A nanobody series against a Photobacterium cytoplasmic protein

The nanobody covered a mixed surface on its target, a cytoplasmic protein from Photobacterium: several strands, their adjoining loops, and helical segments where nonpolar side chains lay among polar and acidic ones. All structures and binding effects here were model predictions, and experiments might show otherwise.

Target sequence: MWTVDQLVEILSKNDQWKIEQTDQTIIIRNQDGVSAYLAIAGEQILVEAPLFPMAMVADIAKLNDMILRTHEMFPLTNISIHTVDGDDYYIAFGSLSSQSKQESIVIEVATLFVNVEGFLDMYQSLLIEA

Starting nanobody: EVQLLESGGGEVQPGGSLRLSCAASGFTARLFYMSWYRQAPGKQREWVSEIYLEIYIKYAESVKGRFTISRDNAKNTLYLQMSSLRAEDTAVYYCAKKEVVPRDGYDYHWGQGTLVTVKP

Co-folded model of the target and the binder:
Amino acid sequence: MWTVDQLVEILSKNDQWKIEQTDQTIIIRNQDGVSAYLAIAGEQILVEAPLFPMAMVADIAKLNDMILRTHEMFPLTNISIHTVDGDDYYIAFGSLSSQSKQESIVIEVATLFVNVEGFLDMYQSLLIEA
Amino acid sequence: EVQLLESGGGEVQPGGSLRLSCAASGFTARLFYMSWYRQAPGKQREWVSEIYLEIYIKYAESVKGRFTISRDNAKNTLYLQMSSLRAEDTAVYYCAKKEVVPRDGYDYHWGQGTLVTVKP
């Protein structure tokens, strides 16, 4: 079982990322300034990055159907909806066992950053009327 | 180090035009929810316009049809083209980057502001 301090040490070995810790959350920032938020939640390690708010979506039913049909095409990363300060947000996330090998944790975070851009590119046409 | 530097403010007559710029550094502006806000003397800061990715653009009702937000990705720079300016558009205009923190909420990074004065 990893501690937060151990995860910070593991993630800090990647010199392409800036690592911060706030309470029980690890913030991993890439070269584009995009943040991933990592926490231990019981028996899982959860890593999250926000995509866009539901209020930005022109046709929610169509987007949700498309996401459910397509998000597995992006390896290791999933999409959920949960609340941020009263607003529903689409969130890219990965979930690992809290006993995962350190290399798997690094791969999960690296893959999440790539997939955030992939998700944005795939779904942005359903966000607003131009 | 996130930095936002607004420019292009000045004095203009009613009906005139100005273009504001916000040079962003320390992050890739396309990947973030970027906004213009303004604050008139004695008033609270109010939202004006926002842009995200290639296609999401919104305007406050009071500026719709008169202001145009845009972004030059190569220069990492946000713009606000203001036309048909009115006295009530007089304000300090701020560029903002919105950071979304899952489970917590929003954090904003602000520029220093640029003053727009529309003469009566």

Residues were numbered sequentially along each chain, without an antibody numbering scheme. The binder's first variable loop, CDR1, lay against target Asp32, Gly33 and Val34. CDR2 covered target Met56 and the helix carrying Gln124, while CDR3 crossed the strands bearing Tyr37, Glu48 and Pro50. Each step made one mutation in the reference, the best design up to that point.

The first step, E54T, was predicted to be binding-neutral. Glu54 in CDR2 had hydrogen-bonded to target Gln124 through its backbone, whereas threonine only grazed that residue. Binder Leu53 and Ile55 also lost their packing against target Gln124 and Ser125, respectively. These losses carried no evident cost, and the starting design remained the reference.

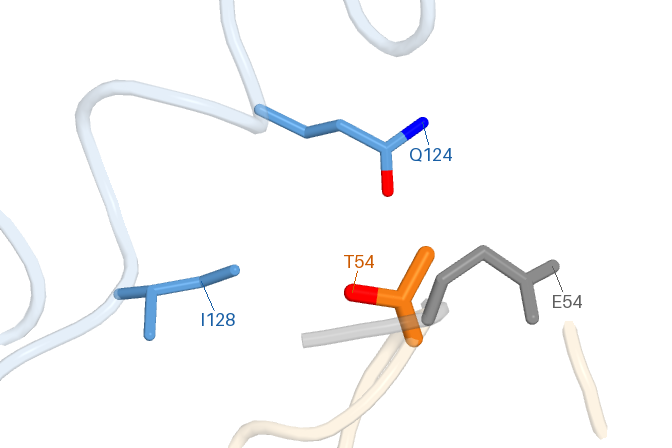
E54T beside target Gln124 and Ile128, with the old side chain in gray, the new one in orange and target residues in blue. Here and below, any dashes link polar atoms that lie close in one sampled model; the text goes by what most predictions agree on, which may be fewer bonds.

In step two, Y56L made the nanobody bind worse in the model. Tyr56 in CDR2 had rested against target Met56, a favorable kind of pairing between an aromatic ring and a sulfur-containing side chain. The leucine variant could not be placed reliably on the target, so loss of that pairing was only a possible explanation. Tyrosine stayed.

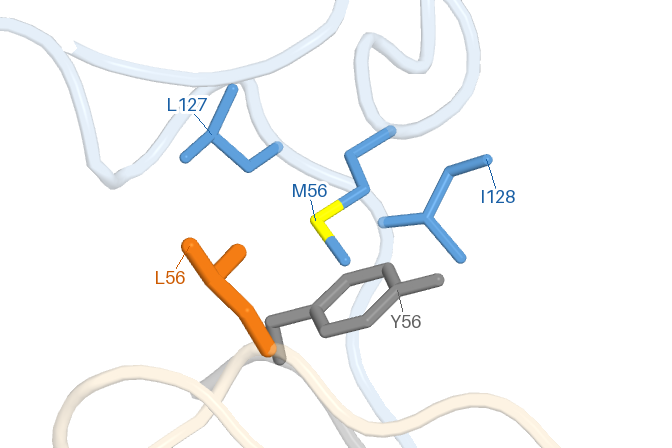
Y56L with target Met56, Leu127 and Ile128.

Step three, I57Y, moved predicted binding neither up nor down. Ile57 in CDR2 had no consistent target contact, and tyrosine merely brushed target Glu129, suggesting a position at the rim of the interface. A new hydrogen bond from the backbone of binder Val100 to target Tyr37 brought no net benefit, and isoleucine was retained.

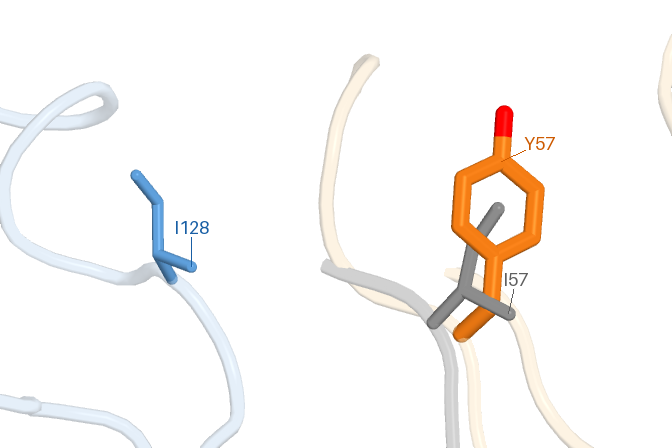
I57Y near target Ile128.

The P102Y variant of step four was kept, with better predicted binding. Pro102 in CDR3 had packed against target Tyr37, Glu48 and Pro50, while tyrosine packed only against Tyr37. Elsewhere, binder Tyr52 reached target Leu127 and binder Glu54 approached the similarly charged target Asp121, while Glu99, Val101 and Tyr106 in CDR3 gave up contacts. These exchanges did not readily explain the gain. Proline restricts the backbone, so its removal may have let the loop settle more comfortably.

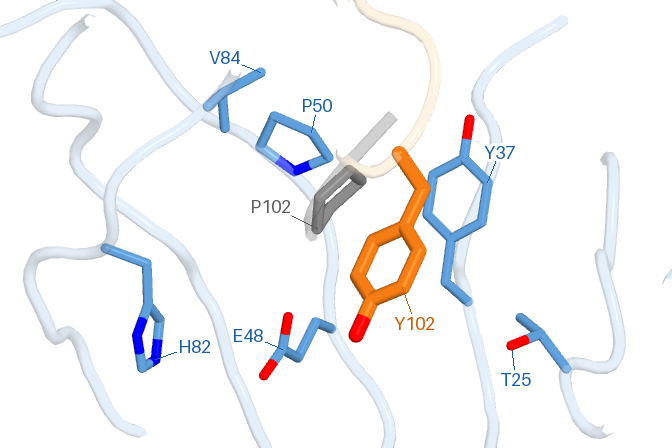
P102Y among target residues including Tyr37, Glu48 and Pro50.

According to the model, Y102M in step five left binding unaffected. Methionine spread over target Tyr37, Glu48, Pro50 and Ile91, and binder Glu99 regained a hydrogen bond to target Ser35. A flexible nonpolar chain thus served about as well as the ring, consistent with the earlier gain having come from removing proline. Tyr102 remained in the reference.

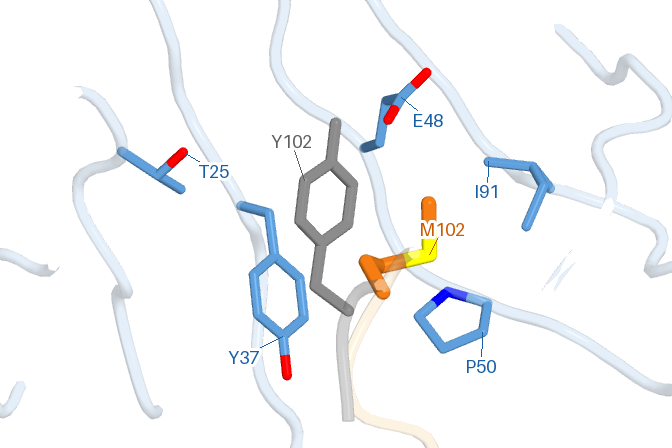
Y102M with target Tyr37, Glu48, Pro50 and Ile91.

In step six, variant L31Q behaved in the predictions as a severely compromised binder. Leu31 in CDR1 had nestled among target Asp32, Val34 and Glu117. Glutamine is similar in size but ends in a polar amide, which is costly to bury without hydrogen-bond partners. This explanation remained tentative because the variant gave no dependable bound structure, and leucine was retained.

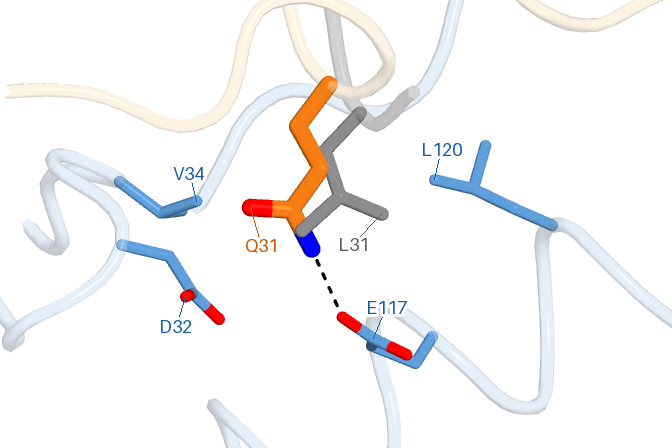
L31Q with target Asp32, Val34, Glu117 and Leu120.

Step seven, E54D, was a gain for predicted binding. In the reference, binder Glu54 hydrogen-bonded to target Gln124 through both backbone and side chain. Aspartate preserved these bonds and also packed against Gln124, suggesting that a side chain shorter by one methylene fitted more snugly. Its negative charge still lay near target Asp121, so there was no clear relief of repulsion. The reference now carried E54D+P102Y.

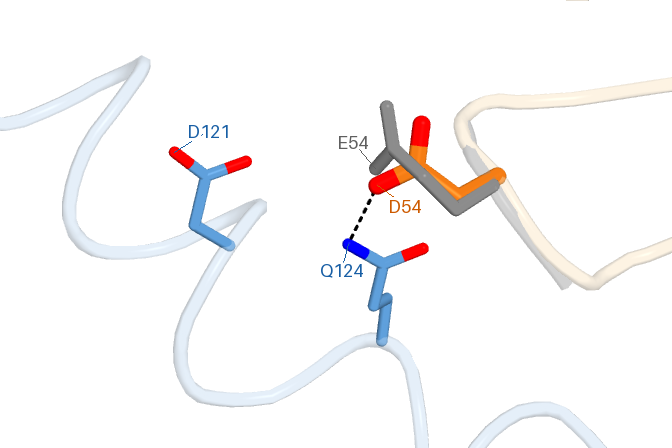
E54D beside target Asp121 and Gln124.

In step eight, the reversion Y102P made the modelled binding far worse. Proline touched target Pro50 and Ile91 in addition to the tyrosine's partners, by now Tyr37 and Glu48, and some contacts formed elsewhere. However, binder Arg30 lost its salt bridge to target Asp121, and binder Leu31 and Tyr52 parted from target Glu117 and Leu127, respectively. A constrained CDR3 may have shifted the seating of the other loops, outweighing its own broader packing. Tyr102 stayed.

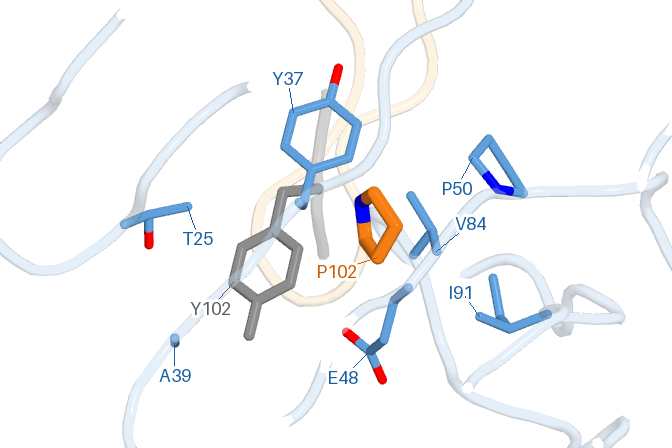
Y102P among target residues including Tyr37, Glu48, Pro50 and Ile91.

With R103K in step nine, computed binding moved in neither direction. Arg103 in CDR3 had formed a salt bridge with target Glu48. Lysine lay against target Val84 instead, and binder Tyr106 lost its packing with target Tyr89. The bridge appeared dispensable, as ion pairs often are when water competes for them, but without an improvement arginine was retained.

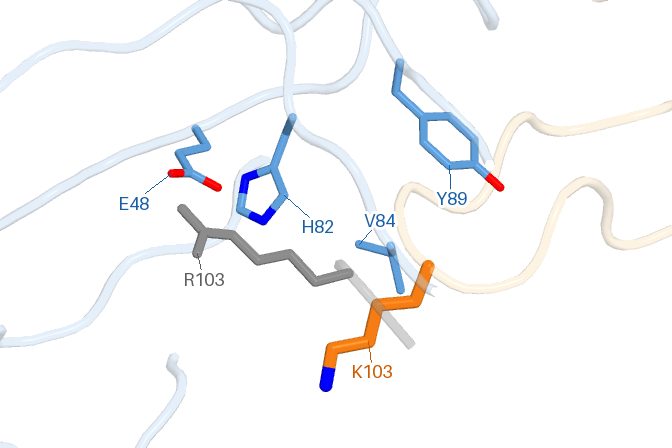
R103K with target Glu48, His82, Val84 and Tyr89.

The G26V variant of step ten was dropped, with far weaker predicted binding. Gly26 in CDR1 had only skimmed target Gly33, and valine made similarly light contact with Gln31, Asp32 and Gly33. Nearby, however, binder Thr28 lost its whole hold on target Asp32, including packing and both backbone and side-chain hydrogen bonds. Added packing by binder Leu31 and Ile55 did not compensate. Glycine probably allowed a loop shape or close approach that branched valine could not.

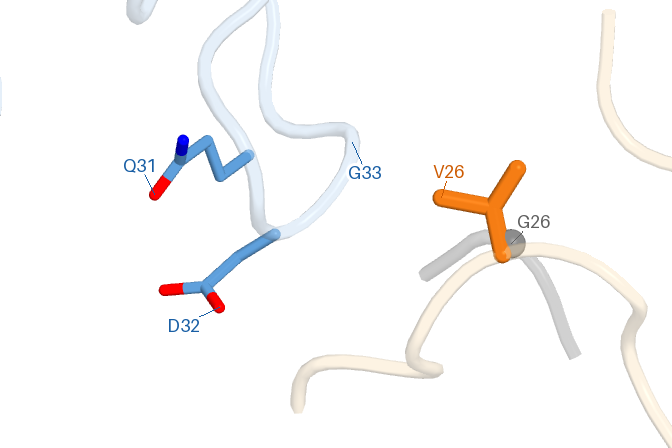
G26V beside target Gln31, Asp32 and Gly33.

In step eleven, the model indicated that V100F left binding essentially unchanged. Both side chains at this CDR3 position rested on target Pro50 and Tyr89, although the variant lacked the valine's backbone hydrogen bond to target Tyr37. The patch seemed to accommodate a larger nonpolar group without rewarding it, and Val100 stayed.

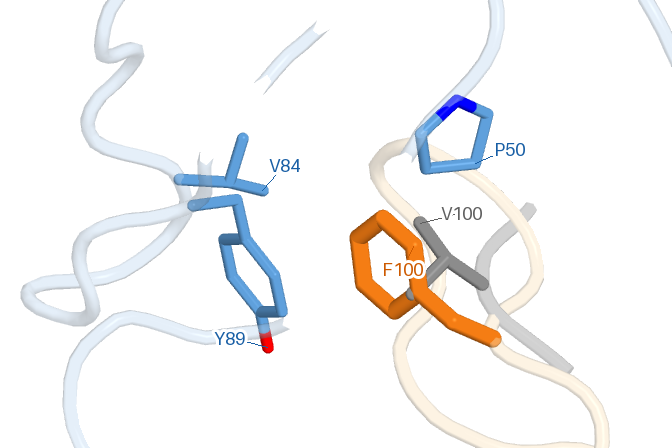
V100F with target Pro50, Val84 and Tyr89.

In step twelve, variant Y33V behaved as an improved binder in the model. Tyrosine and valine at this CDR1 position both packed against target Met56, so the contacts did not explain the difference. Possibly the compact valine supplied the useful nonpolar surface with less crowding, since binder Tyr52 and Tyr56 shared the same methionine. The reference became Y33V+E54D+P102Y.

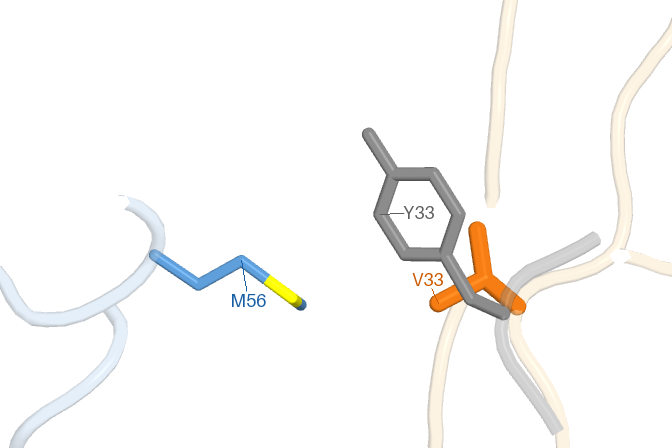
Y33V beside target Met56.

Step thirteen, F32Y, was a large loss for predicted binding. Phe32 in CDR1 had lain against target Gly33 and Val34. Tyrosine exchanged this packing for hydrogen bonds to the backbone of target Asp32, Gly33 and Val34, and binder Val33 lost contact with target Met56. Accommodating the hydroxyl probably displaced the ring, and the new bonds may have done little more than replace bonds to water. Phenylalanine was retained.

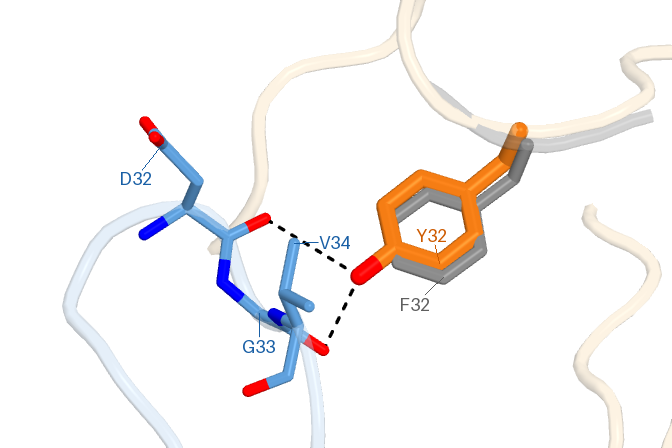
F32Y with target Asp32, Gly33 and Val34.

In step fourteen, Y56L, applied to the updated reference, again made predicted binding worse. Leucine preserved the tyrosine's packing against target Leu127 and Ile128 but not against Met56. Binder Val33, Tyr52 and Val100 also lost their respective contacts with target Met56, Leu127 and Pro50. The ring appeared to span a nonpolar patch too wide for leucine, and Tyr56 stayed.

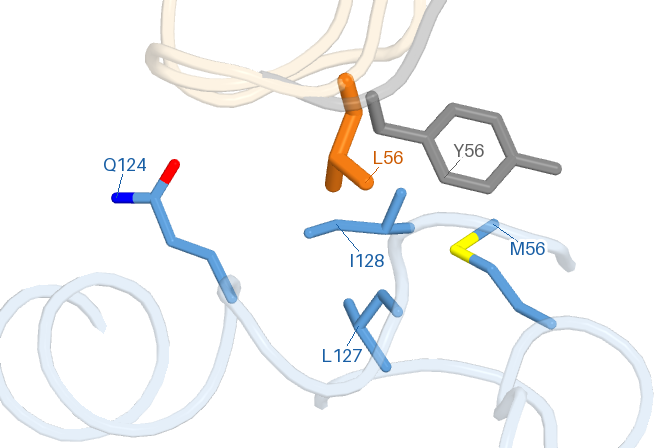
Y56L with target Met56, Gln124, Leu127 and Ile128.

Step fifteen, I55L, shifted computed binding neither upward nor downward. Both isomers at this CDR2 position packed against target Gln124, Ser125 and Ile128, and the leucine variant added a backbone hydrogen bond to Gln124. This stretch of helix seemed indifferent to where the side chain branched, and isoleucine was retained.

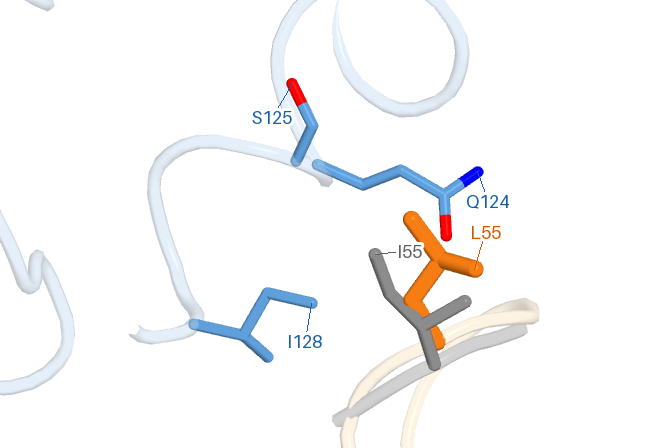
I55L with target Gln124, Ser125 and Ile128.

The best design of the series carried Y33V+E54D+P102Y. It ranked far above the start in predicted binding, and its interface was modelled with confidence.

Final nanobody: EVQLLESGGGEVQPGGSLRLSCAASGFTARLFVMSWYRQAPGKQREWVSEIYLDIYIKYAESVKGRFTISRDNAKNTLYLQMSSLRAEDTAVYYCAKKEVVYRDGYDYHWGQGTLVTVKP

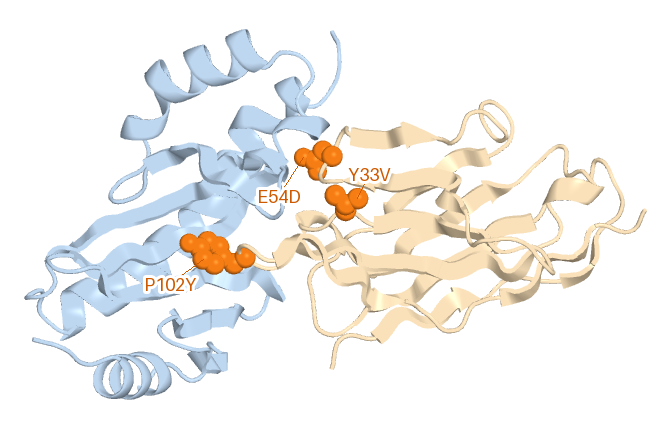
The final complex, with the target in pale blue, the binder in pale orange and the side chains that differ from the start as orange spheres.

Overall, the predictions favored a CDR1 fitted closely against target Asp32 through Val34, with glycine at binder position 26, Thr28 holding its hydrogen bonds, and nonpolar leucine and phenylalanine at 31 and 32. Around target Met56, they preferred a compact valine at binder position 33 and an aromatic tyrosine at 56, while a short aspartate at 54 suited target Gln124. Over the strands, binder position 102 did well with tyrosine or methionine. Positions 55, 57, 100 and 103 tolerated the replacements tried. The changes to avoid, by these predictions, were valine at 26, added polar groups at 31 or 32, leucine at 56 and proline at 102, even where they brought new contacts.